User: The target is mycothiol acetyltransferase from Pseudomonadota.

Target sequence: MTLHVLPVDYQNPTHRQALVMLLDAYAQDPMGGGEPLAQDVKARLCDDLAARTDAASFIAWLDKAPVGLVNCIEGYSTFKARPLMNIHDIAVLPGHRGTGVGQALLAAAEQHAKSRGCCKLTLEVLTGNSRALKSYLGFGFEPYALDPAAGQASFMQKWL

Starting minibinder: MNFVVRIIFDDGDEIIFAFPDKEEMKEFFRSIKEIIKKYGQVLKFGGKYYLAEADEDSENRIYAREIDEEEAKELI

The predicted pose of the binder on its target:
């Protein structure tokens, strides 16, 4: 079997269908929220991503089947005065987890970040998602903290 | 033209990474080769473990041979 890790062309119909399918599968996973994507999201997502200058995605294709996705959004590190690359989503279909697909997607995302001049990768992971956390630690991620005495950073949101 | 790096496993399986340009492909390939030379690279694919080996003659290919889980744990 051959795994192809390819950049997504947001204008390619096959890539668009695979991206939406993979993200929707992840959204329905308990660790992704447990609910399908809204229909208007499915309809507009790839056009919206294509219009950005700071978005990139990769799909892992096992032979001809899409089995994994990573969505990257470029940010900025003010302390380093350099861009950073946030891995906004990384999802592997359940039957393909623990087989190296996620690591291959992370490797592609990392190289893309290097080509953009990024100083780091960032991601969010639920502390209850022990499989993903172990995978990220093994890839070289570490928990974010400025000063251990001040505690660890929390990721917080407010709906508008 | 495709700018690709191939990881070729001795059981006939492959991982193929594609890049938008030659510079990204070369950076990726160089980075992997340096890691292999310094540390040996254990790869997991399809539920198996492999050891990647540097090949000074290749411009975009990395070869990997299957190893058992016990050997992989000793190398990680």
């Amino acid at each position: 079997m051959t795994l192809h890790v390819l950049p997504v062309d947001y204008q390619n119909p096959t890539h668009r269908q695979a991206l939406v399918m993979l993200l929707d599968a992840y959204a329905q996973d308990p660790m992704g929220g447990g609910e399908p994507l809204a229909q208007d999201v499915k309809a507009r997502l790839c056009d919206d991503l294509a219009a950005r200058t700071d978005a990139a995605s990769f799909i892992a294709w096992l032979d001809k089947a899409p089995v994994g996705l990573v969505n990257c959004i470029e940010g900025y590190s003010t302390f380093k005065a350099r861009p950073l690359m946030n891995i906004h989503d990384i999802a592997v279909l359940p039957g393909h987890r623990g087989t190296g697909v996620g690591q291959a997607l992370l490797a592609a995302a990392e190289q893309h970040a290097k080509s953009r001049g990024c100083c780091k990768l960032t991601l969010e992971v639920l502390t209850g998602n022990s499989r993903a956390l172990k995978s990220y630690l093994g890839f070289g991620f570490e928990p974010y903290a400025l000063d251990p005495a001040a505690g660890q950073a929390s990721f917080m949101q407010k709906w508008l | 033209m495709n700018f690709v790096v191939r990881i070729i496993f001795d059981d006939g399986d492959e991982i193929i990474f594609a890049f938008p340009d030659k510079e990204e492909m070369k950076e990726f390939f160089r980075s992997i080769k340096e890691i292999i030379k310094k540390y040996g690279q254990v790869l997991k694919f399809g539920g198996k473990y492999y050891l990647a080996e540097a090949d000074e003659d290749s411009e975009n290919r990395i070869y990997a041979r299957e190893i058992d889980e016990e050997e992989a744990k000793e190398l990680i």

Reply: All structures and binding effects here are computed rather than measured, so they may be mistaken.

User: Classify the binder candidate with Glu14Asp and Phe45Met as affinity-enhancing, affinity-reducing or neutral.

Reply: Strongly affinity-reducing, by prediction. In the parent, Glu14 pairs its backbone with target Met1 and Leu3, and Phe45 rests against those same residues. The candidate has no reliable bound structure, so neither mutation can be singled out. The starting design remains the parent.

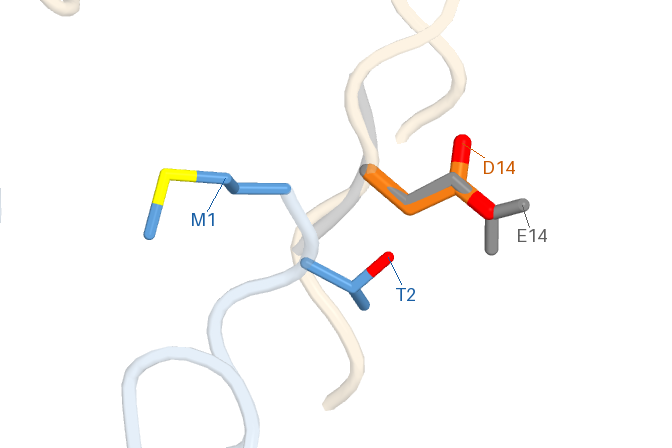
Glu14Asp near target Met1 and Thr2, with the old side chain gray, the new one orange and target residues blue. Dashes in these pictures mark polar contacts in a single prediction; the description keeps to bonds found in a majority of the models.

User: Does Ile16Phe make the binder stickier?

Reply: No, it is predicted to be far less sticky. Ile16, in the binder's second strand, makes backbone hydrogen bonds with target Leu3 and Val5 and lies against Thr2 and His4. The candidate cannot be placed with confidence; perhaps the ring suits this strand pairing less well than a compact, beta-branched side chain.

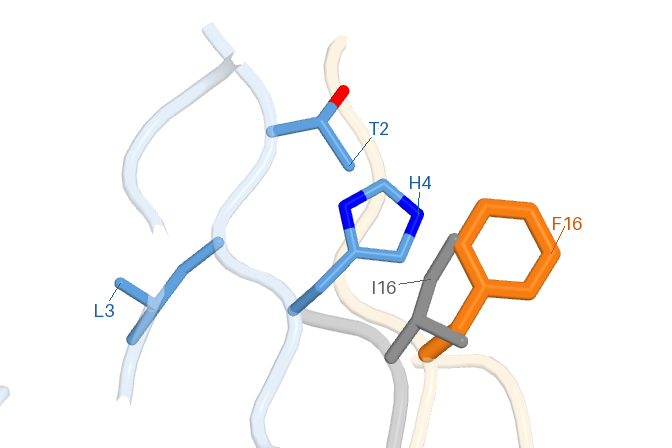
Ile16Phe laid onto the parent's pose, beside target Thr2, Leu3 and His4.

User: True or false: Asp13Glu, Phe28Tyr and Lys44Ser together change binding very little.

Reply: False; predicted binding deteriorates sharply. The parent's Asp13 and Lys44 hydrogen-bond to the backbones of target Met1 and Gly98, respectively, while its Phe28, in the first helix, meets target Ala107 and Gln111. No dependable complex emerges to show which change matters.

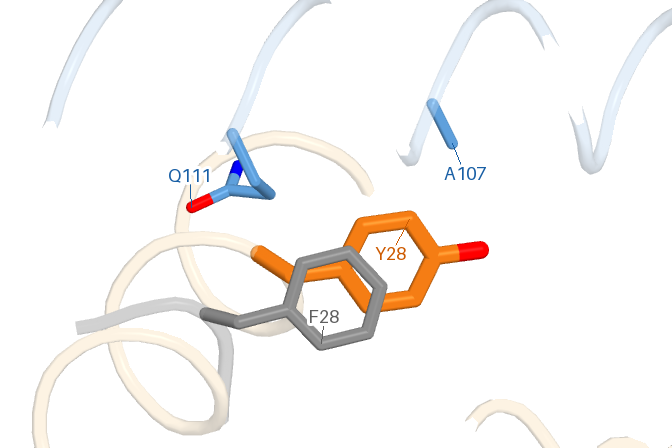
Phe28Tyr beside target Ala107 and Gln111.

User: Is Glu24Thr with Phe45Met deleterious to binding?

Reply: Yes, severely so in the model, which finds no convincing placement. The parent's helical Glu24 hydrogen-bonds to target Ser115, which threonine may be too short to reach. Phe45Met again removes the ring beside target Met1 and Leu3, making it a suspect too.

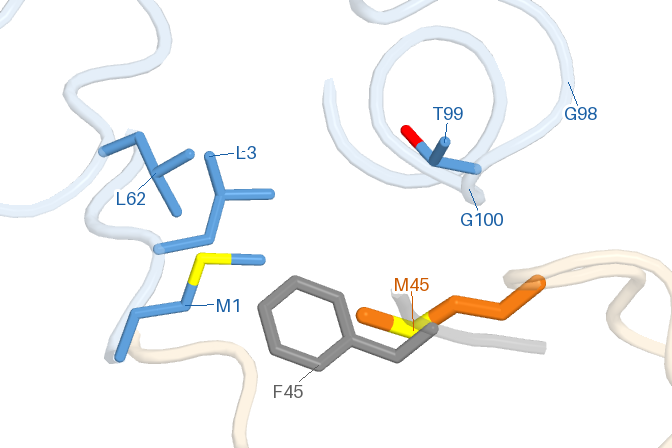
Phe45Met among target Met1, Leu3, Leu62 and Gly98 to Gly100.

User: Do Glu14Thr, Ala18Val and Phe45Tyr sacrifice binding strength?

Reply: Yes, much of the predicted strength is sacrificed. Binder Glu14 and Ala18 bracket the strand pairing, with Ala18 bonded to the backbone of target Val5. Both gain branched side chains, and binder position 45 gains a hydroxyl near nonpolar target residues, but the structure is too uncertain to reveal a cause.

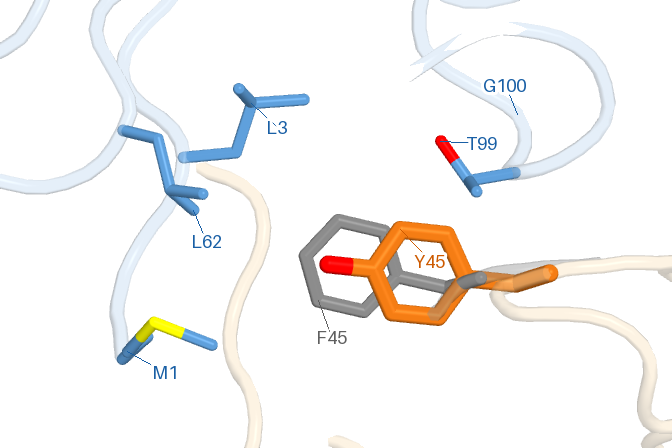
Phe45Tyr among target Met1, Leu3, Leu62, Thr99 and Gly100.

User: Is Ile15Tyr affinity-enhancing, affinity-reducing or neutral?

Reply: Affinity-reducing, by a large computed margin. Ile15, in the binder's pairing strand, sits against target Leu3, and the candidate has no trustworthy binding mode. A bulky ring with a polar tip may fit this hydrophobic contact poorly.

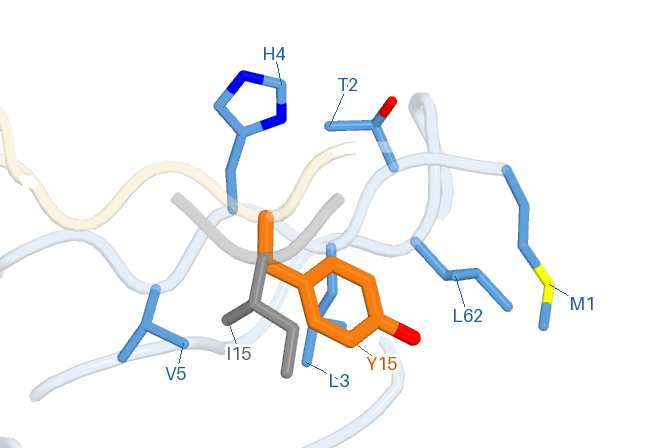
Ile15Tyr laid onto the parent's pose, with target Met1 to Val5 and Leu62.

User: Does Met1Pro, at the binder's own N-terminus, make it stickier?

Reply: Yes, it is predicted to be stickier, and it becomes the parent. The methionine has no consistent target contact, whereas proline grazes target Leu6. A stiffer chain end may help, though so light a touch explains little.

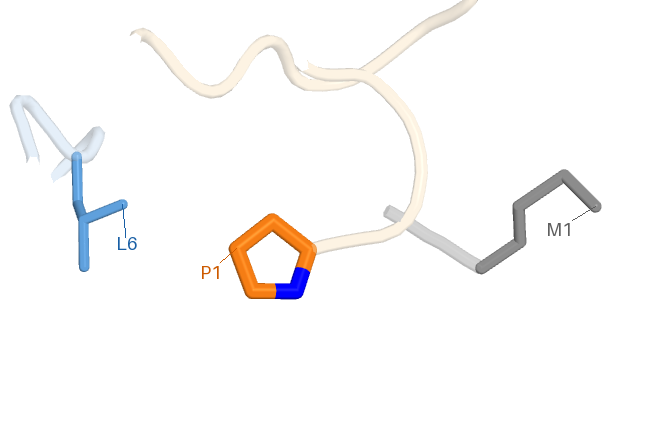
Met1Pro near target Leu6, with the old binder laid onto the new pose.

User: True or false: against this new parent, Glu14Gln, Phe28Gln and Phe45Gly change binding very little.

Reply: False; modelled binding deteriorates greatly, leaving no credible complex. The binder gives up the Phe28 ring against target Ala107 and Gln111 and the Phe45 ring against target Leu3. Lost hydrophobic packing is a plausible cause.

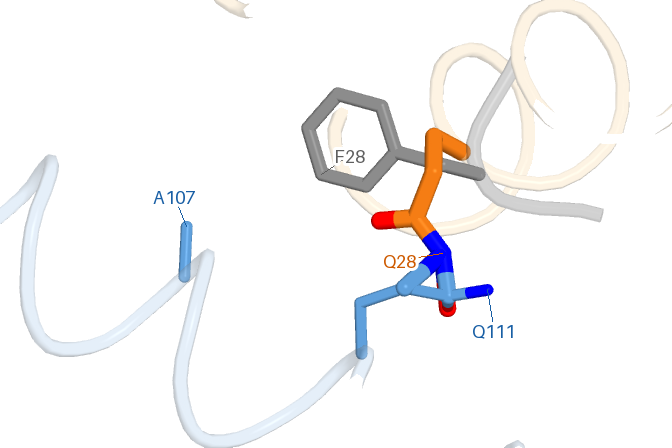
Phe28Gln beside target Ala107 and Gln111.

User: Is Glu14Gln alone deleterious?

Reply: No, it is predicted to be neutral, and the parent stays. Glutamine keeps the backbone hydrogen bonds to target Met1 and Leu3, which need no side-chain charge. That points to one or both phenylalanine replacements as the previous candidate's problem.

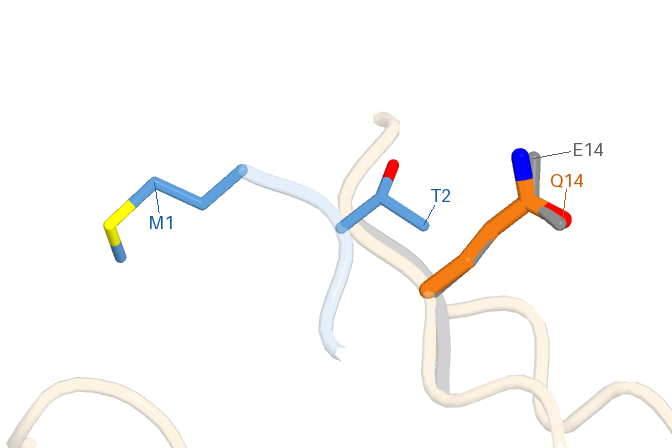
Glu14Gln beside target Met1 and Thr2.

User: Do Phe17Tyr and Tyr39Gly sacrifice binding strength?

Reply: No, predicted strength improves, and both join Met1Pro in the parent. Like phenylalanine, Tyr17 reaches from the pairing strand to target Val5, Ala104 and Ala107. Binder loop position 39 has no lasting target contact before or after. The contacts do not explain the gain or say which mutation supplies it.

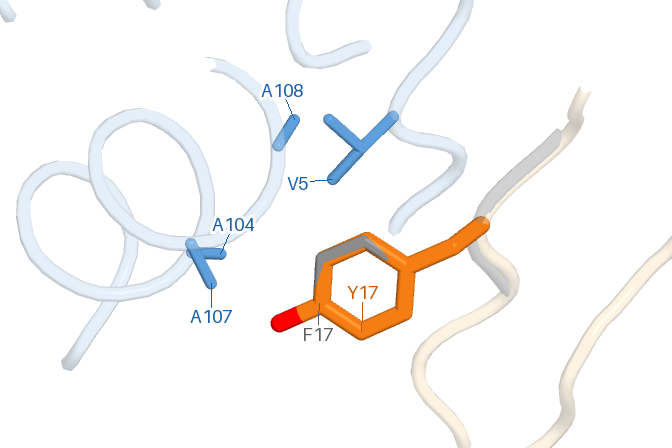
Phe17Tyr among target Val5, Ala104, Ala107 and Ala108.

User: How would you classify the effect of Glu27Pro with Phe45Trp on affinity?

Reply: Affinity-reducing, according to the prediction. Binder Trp45 keeps target Leu3 and adds Thr99 and Gly100, but Pro27 loses glutamate's hydrogen bond to target Gln111 and only brushes it. Proline may also distort the binder's helix, although tryptophan could share the blame.

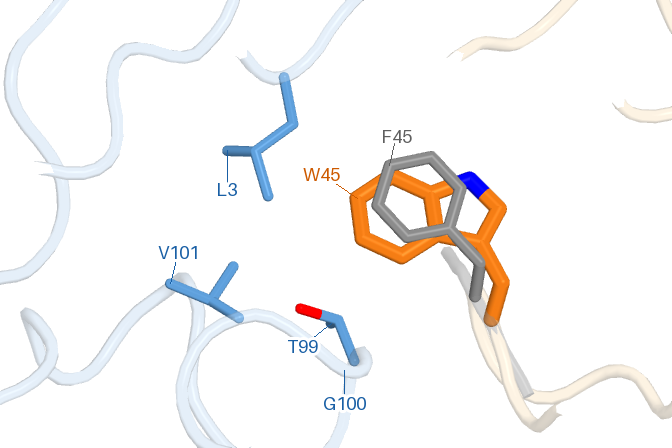
Phe45Trp beside target Leu3, Thr99, Gly100 and Val101.

User: Does Glu14Gln make the current parent stickier?

Reply: No, it is expected to be about equally sticky, and is not kept. Here binder Glu14 also leans on target Thr2. Glutamine loses that contact but preserves the backbone bonds to target Met1 and Leu3, which seem to matter more.

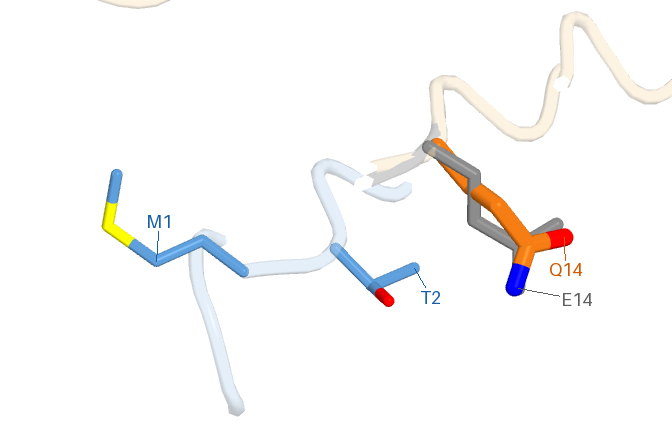
Glu14Gln with target Met1 and Thr2.

User: True or false: Phe19Tyr, Glu24Gln and Gly46Val change binding very little.

Reply: False; computed binding deteriorates steeply. Binder Tyr19 still meets target Gln111, while Gln24 stays against target Ser115 but loses the hydrogen bond. In a binder loop, Val46 keeps the backbone bond to target Thr99 and adds contact with target Met1. A backbone hydrogen bond also appears between binder Phe28 and target Gln111. The lost bond, or loop strain from replacing glycine, may outweigh these additions.

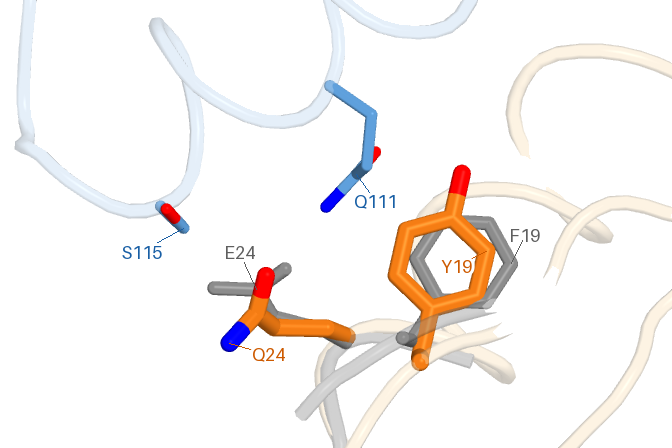
Glu24Gln and Phe19Tyr beside target Gln111 and Ser115.

User: Are Ile15Leu, Glu24Ala and Glu27Arg deleterious together?

Reply: Yes, they are predicted to be highly deleterious. Binder Leu15 keeps target Leu3 and adds Ala104, and binder Tyr17 gains target Ala108. However, Ala24 only skims target Gln111, and Arg27 shifts to target Ser115. The glutamates' hydrogen bonds to the target helix are gone, which may cost more than the extra packing returns.

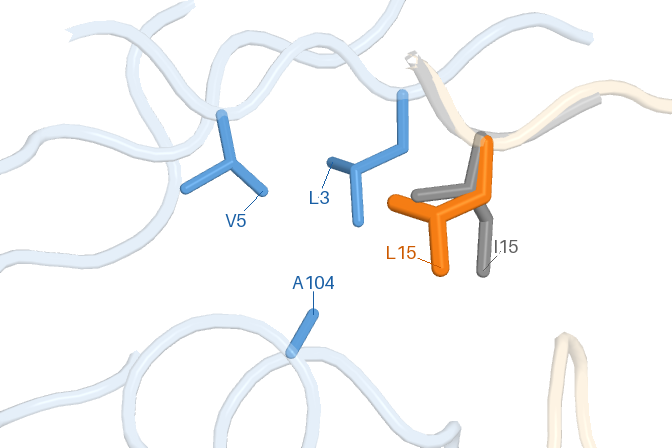
Ile15Leu among target Leu3, Val5 and Ala104.

User: Do Pro20Leu and Glu27Ala sacrifice binding strength?

Reply: No, modelled strength is about preserved, and the parent is unchanged. Leu20 gives a binder loop a new contact with target Pro7, while Ala27 loses the hydrogen bond and most of the contact with target Gln111. Either that bond is dispensable or the leucine compensates.

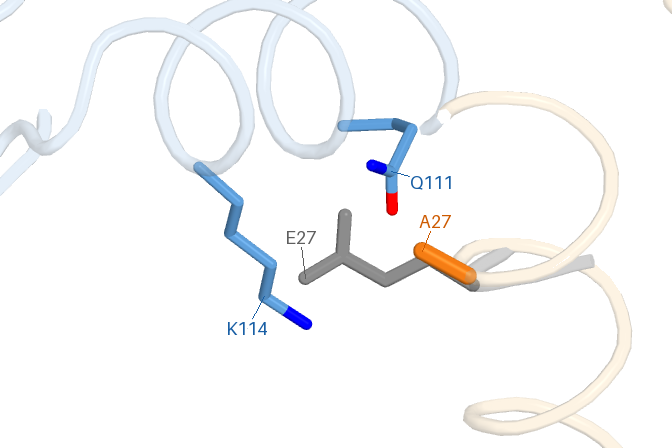
Glu27Ala near target Gln111 and Lys114.

User: Classify Tyr50Phe as affinity-enhancing, affinity-reducing or neutral.

Reply: Neutral in the prediction, so it is not carried forward. This position in the binder's fourth strand makes no persistent target contact with either ring, which fits the hydroxyl mattering little.

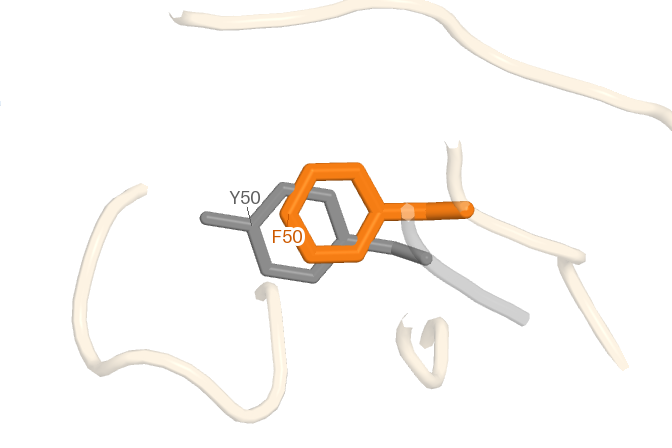
Tyr50Phe, with no target residue close enough to draw.

User: Do Ala18Gly, Ile35Arg and Asp57Glu make the binder stickier?

Reply: Yes, stickier by prediction, and all three are kept. Gly18 retains the backbone bond to target Val5, and loop position 57 still has no regular target contact. In the binder's first helix, Arg35 replaces an unengaged isoleucine and forms a salt bridge with target Glu110, though it also nears the like-charged Lys114. Binder Pro1 now settles against target Leu6. The salt bridge is an appealing explanation, but no candidate isolates it.

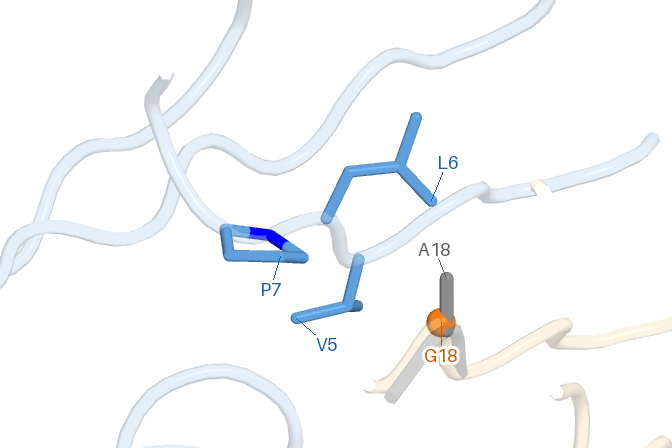
Ala18Gly beside target Val5, Leu6 and Pro7.

User: Which design is best overall, and what does this target want from a binder?

Reply: The best carries Met1Pro, Phe17Tyr, Ala18Gly, Ile35Arg, Tyr39Gly and Asp57Glu, and is predicted to bind far better than the start.

Its sequence is: PNFVVRIIFDDGDEIIYGFPDKEEMKEFFRSIKERIKKGGQVLKFGGKYYLAEADEESENRIYAREIDEEEAKELI

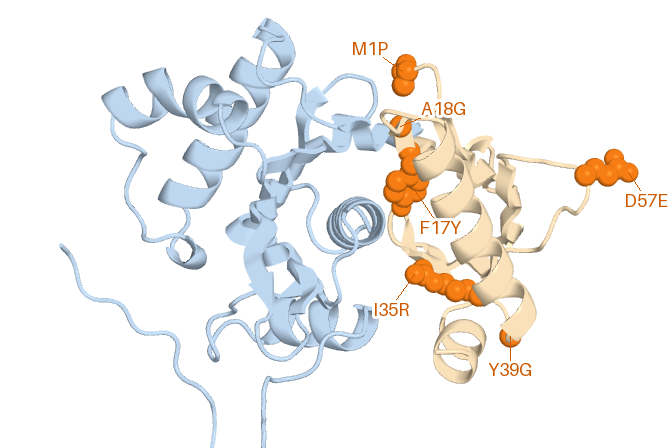
The whole final complex, with the target pale blue, the binder pale orange and side chains that differ from the start as orange spheres.

The predictions favor a binder strand whose positions 14, 16 and 18 pair with the backbone of target Met1, Leu3 and Val5. Position 14 accepts glutamate or glutamine. Positions 15 and 16 favor isoleucine over the aromatics tried, while a ring at 17 suits the hydrophobic patch of target Val5, Ala104 and Ala107. Proline is favored at binder position 1.

Along the target helix, the favored binder sets Phe19 and Phe28 against Gln111, and offers Glu24 to Ser115, Glu27 to Gln111 and Arg35 to Glu110. Elsewhere, its Phe45 covers target Leu3, while its Asp13, Lys44 and Gly46 hydrogen-bond to target loop backbones.

The clearest things to avoid are tyrosine at binder position 15 and phenylalanine at 16. Every candidate replacing Glu24, Phe28 or Phe45 also fares worse, though always alongside other mutations. The predictions favor keeping these residues, and added packing does not reliably make up for disturbing existing contacts.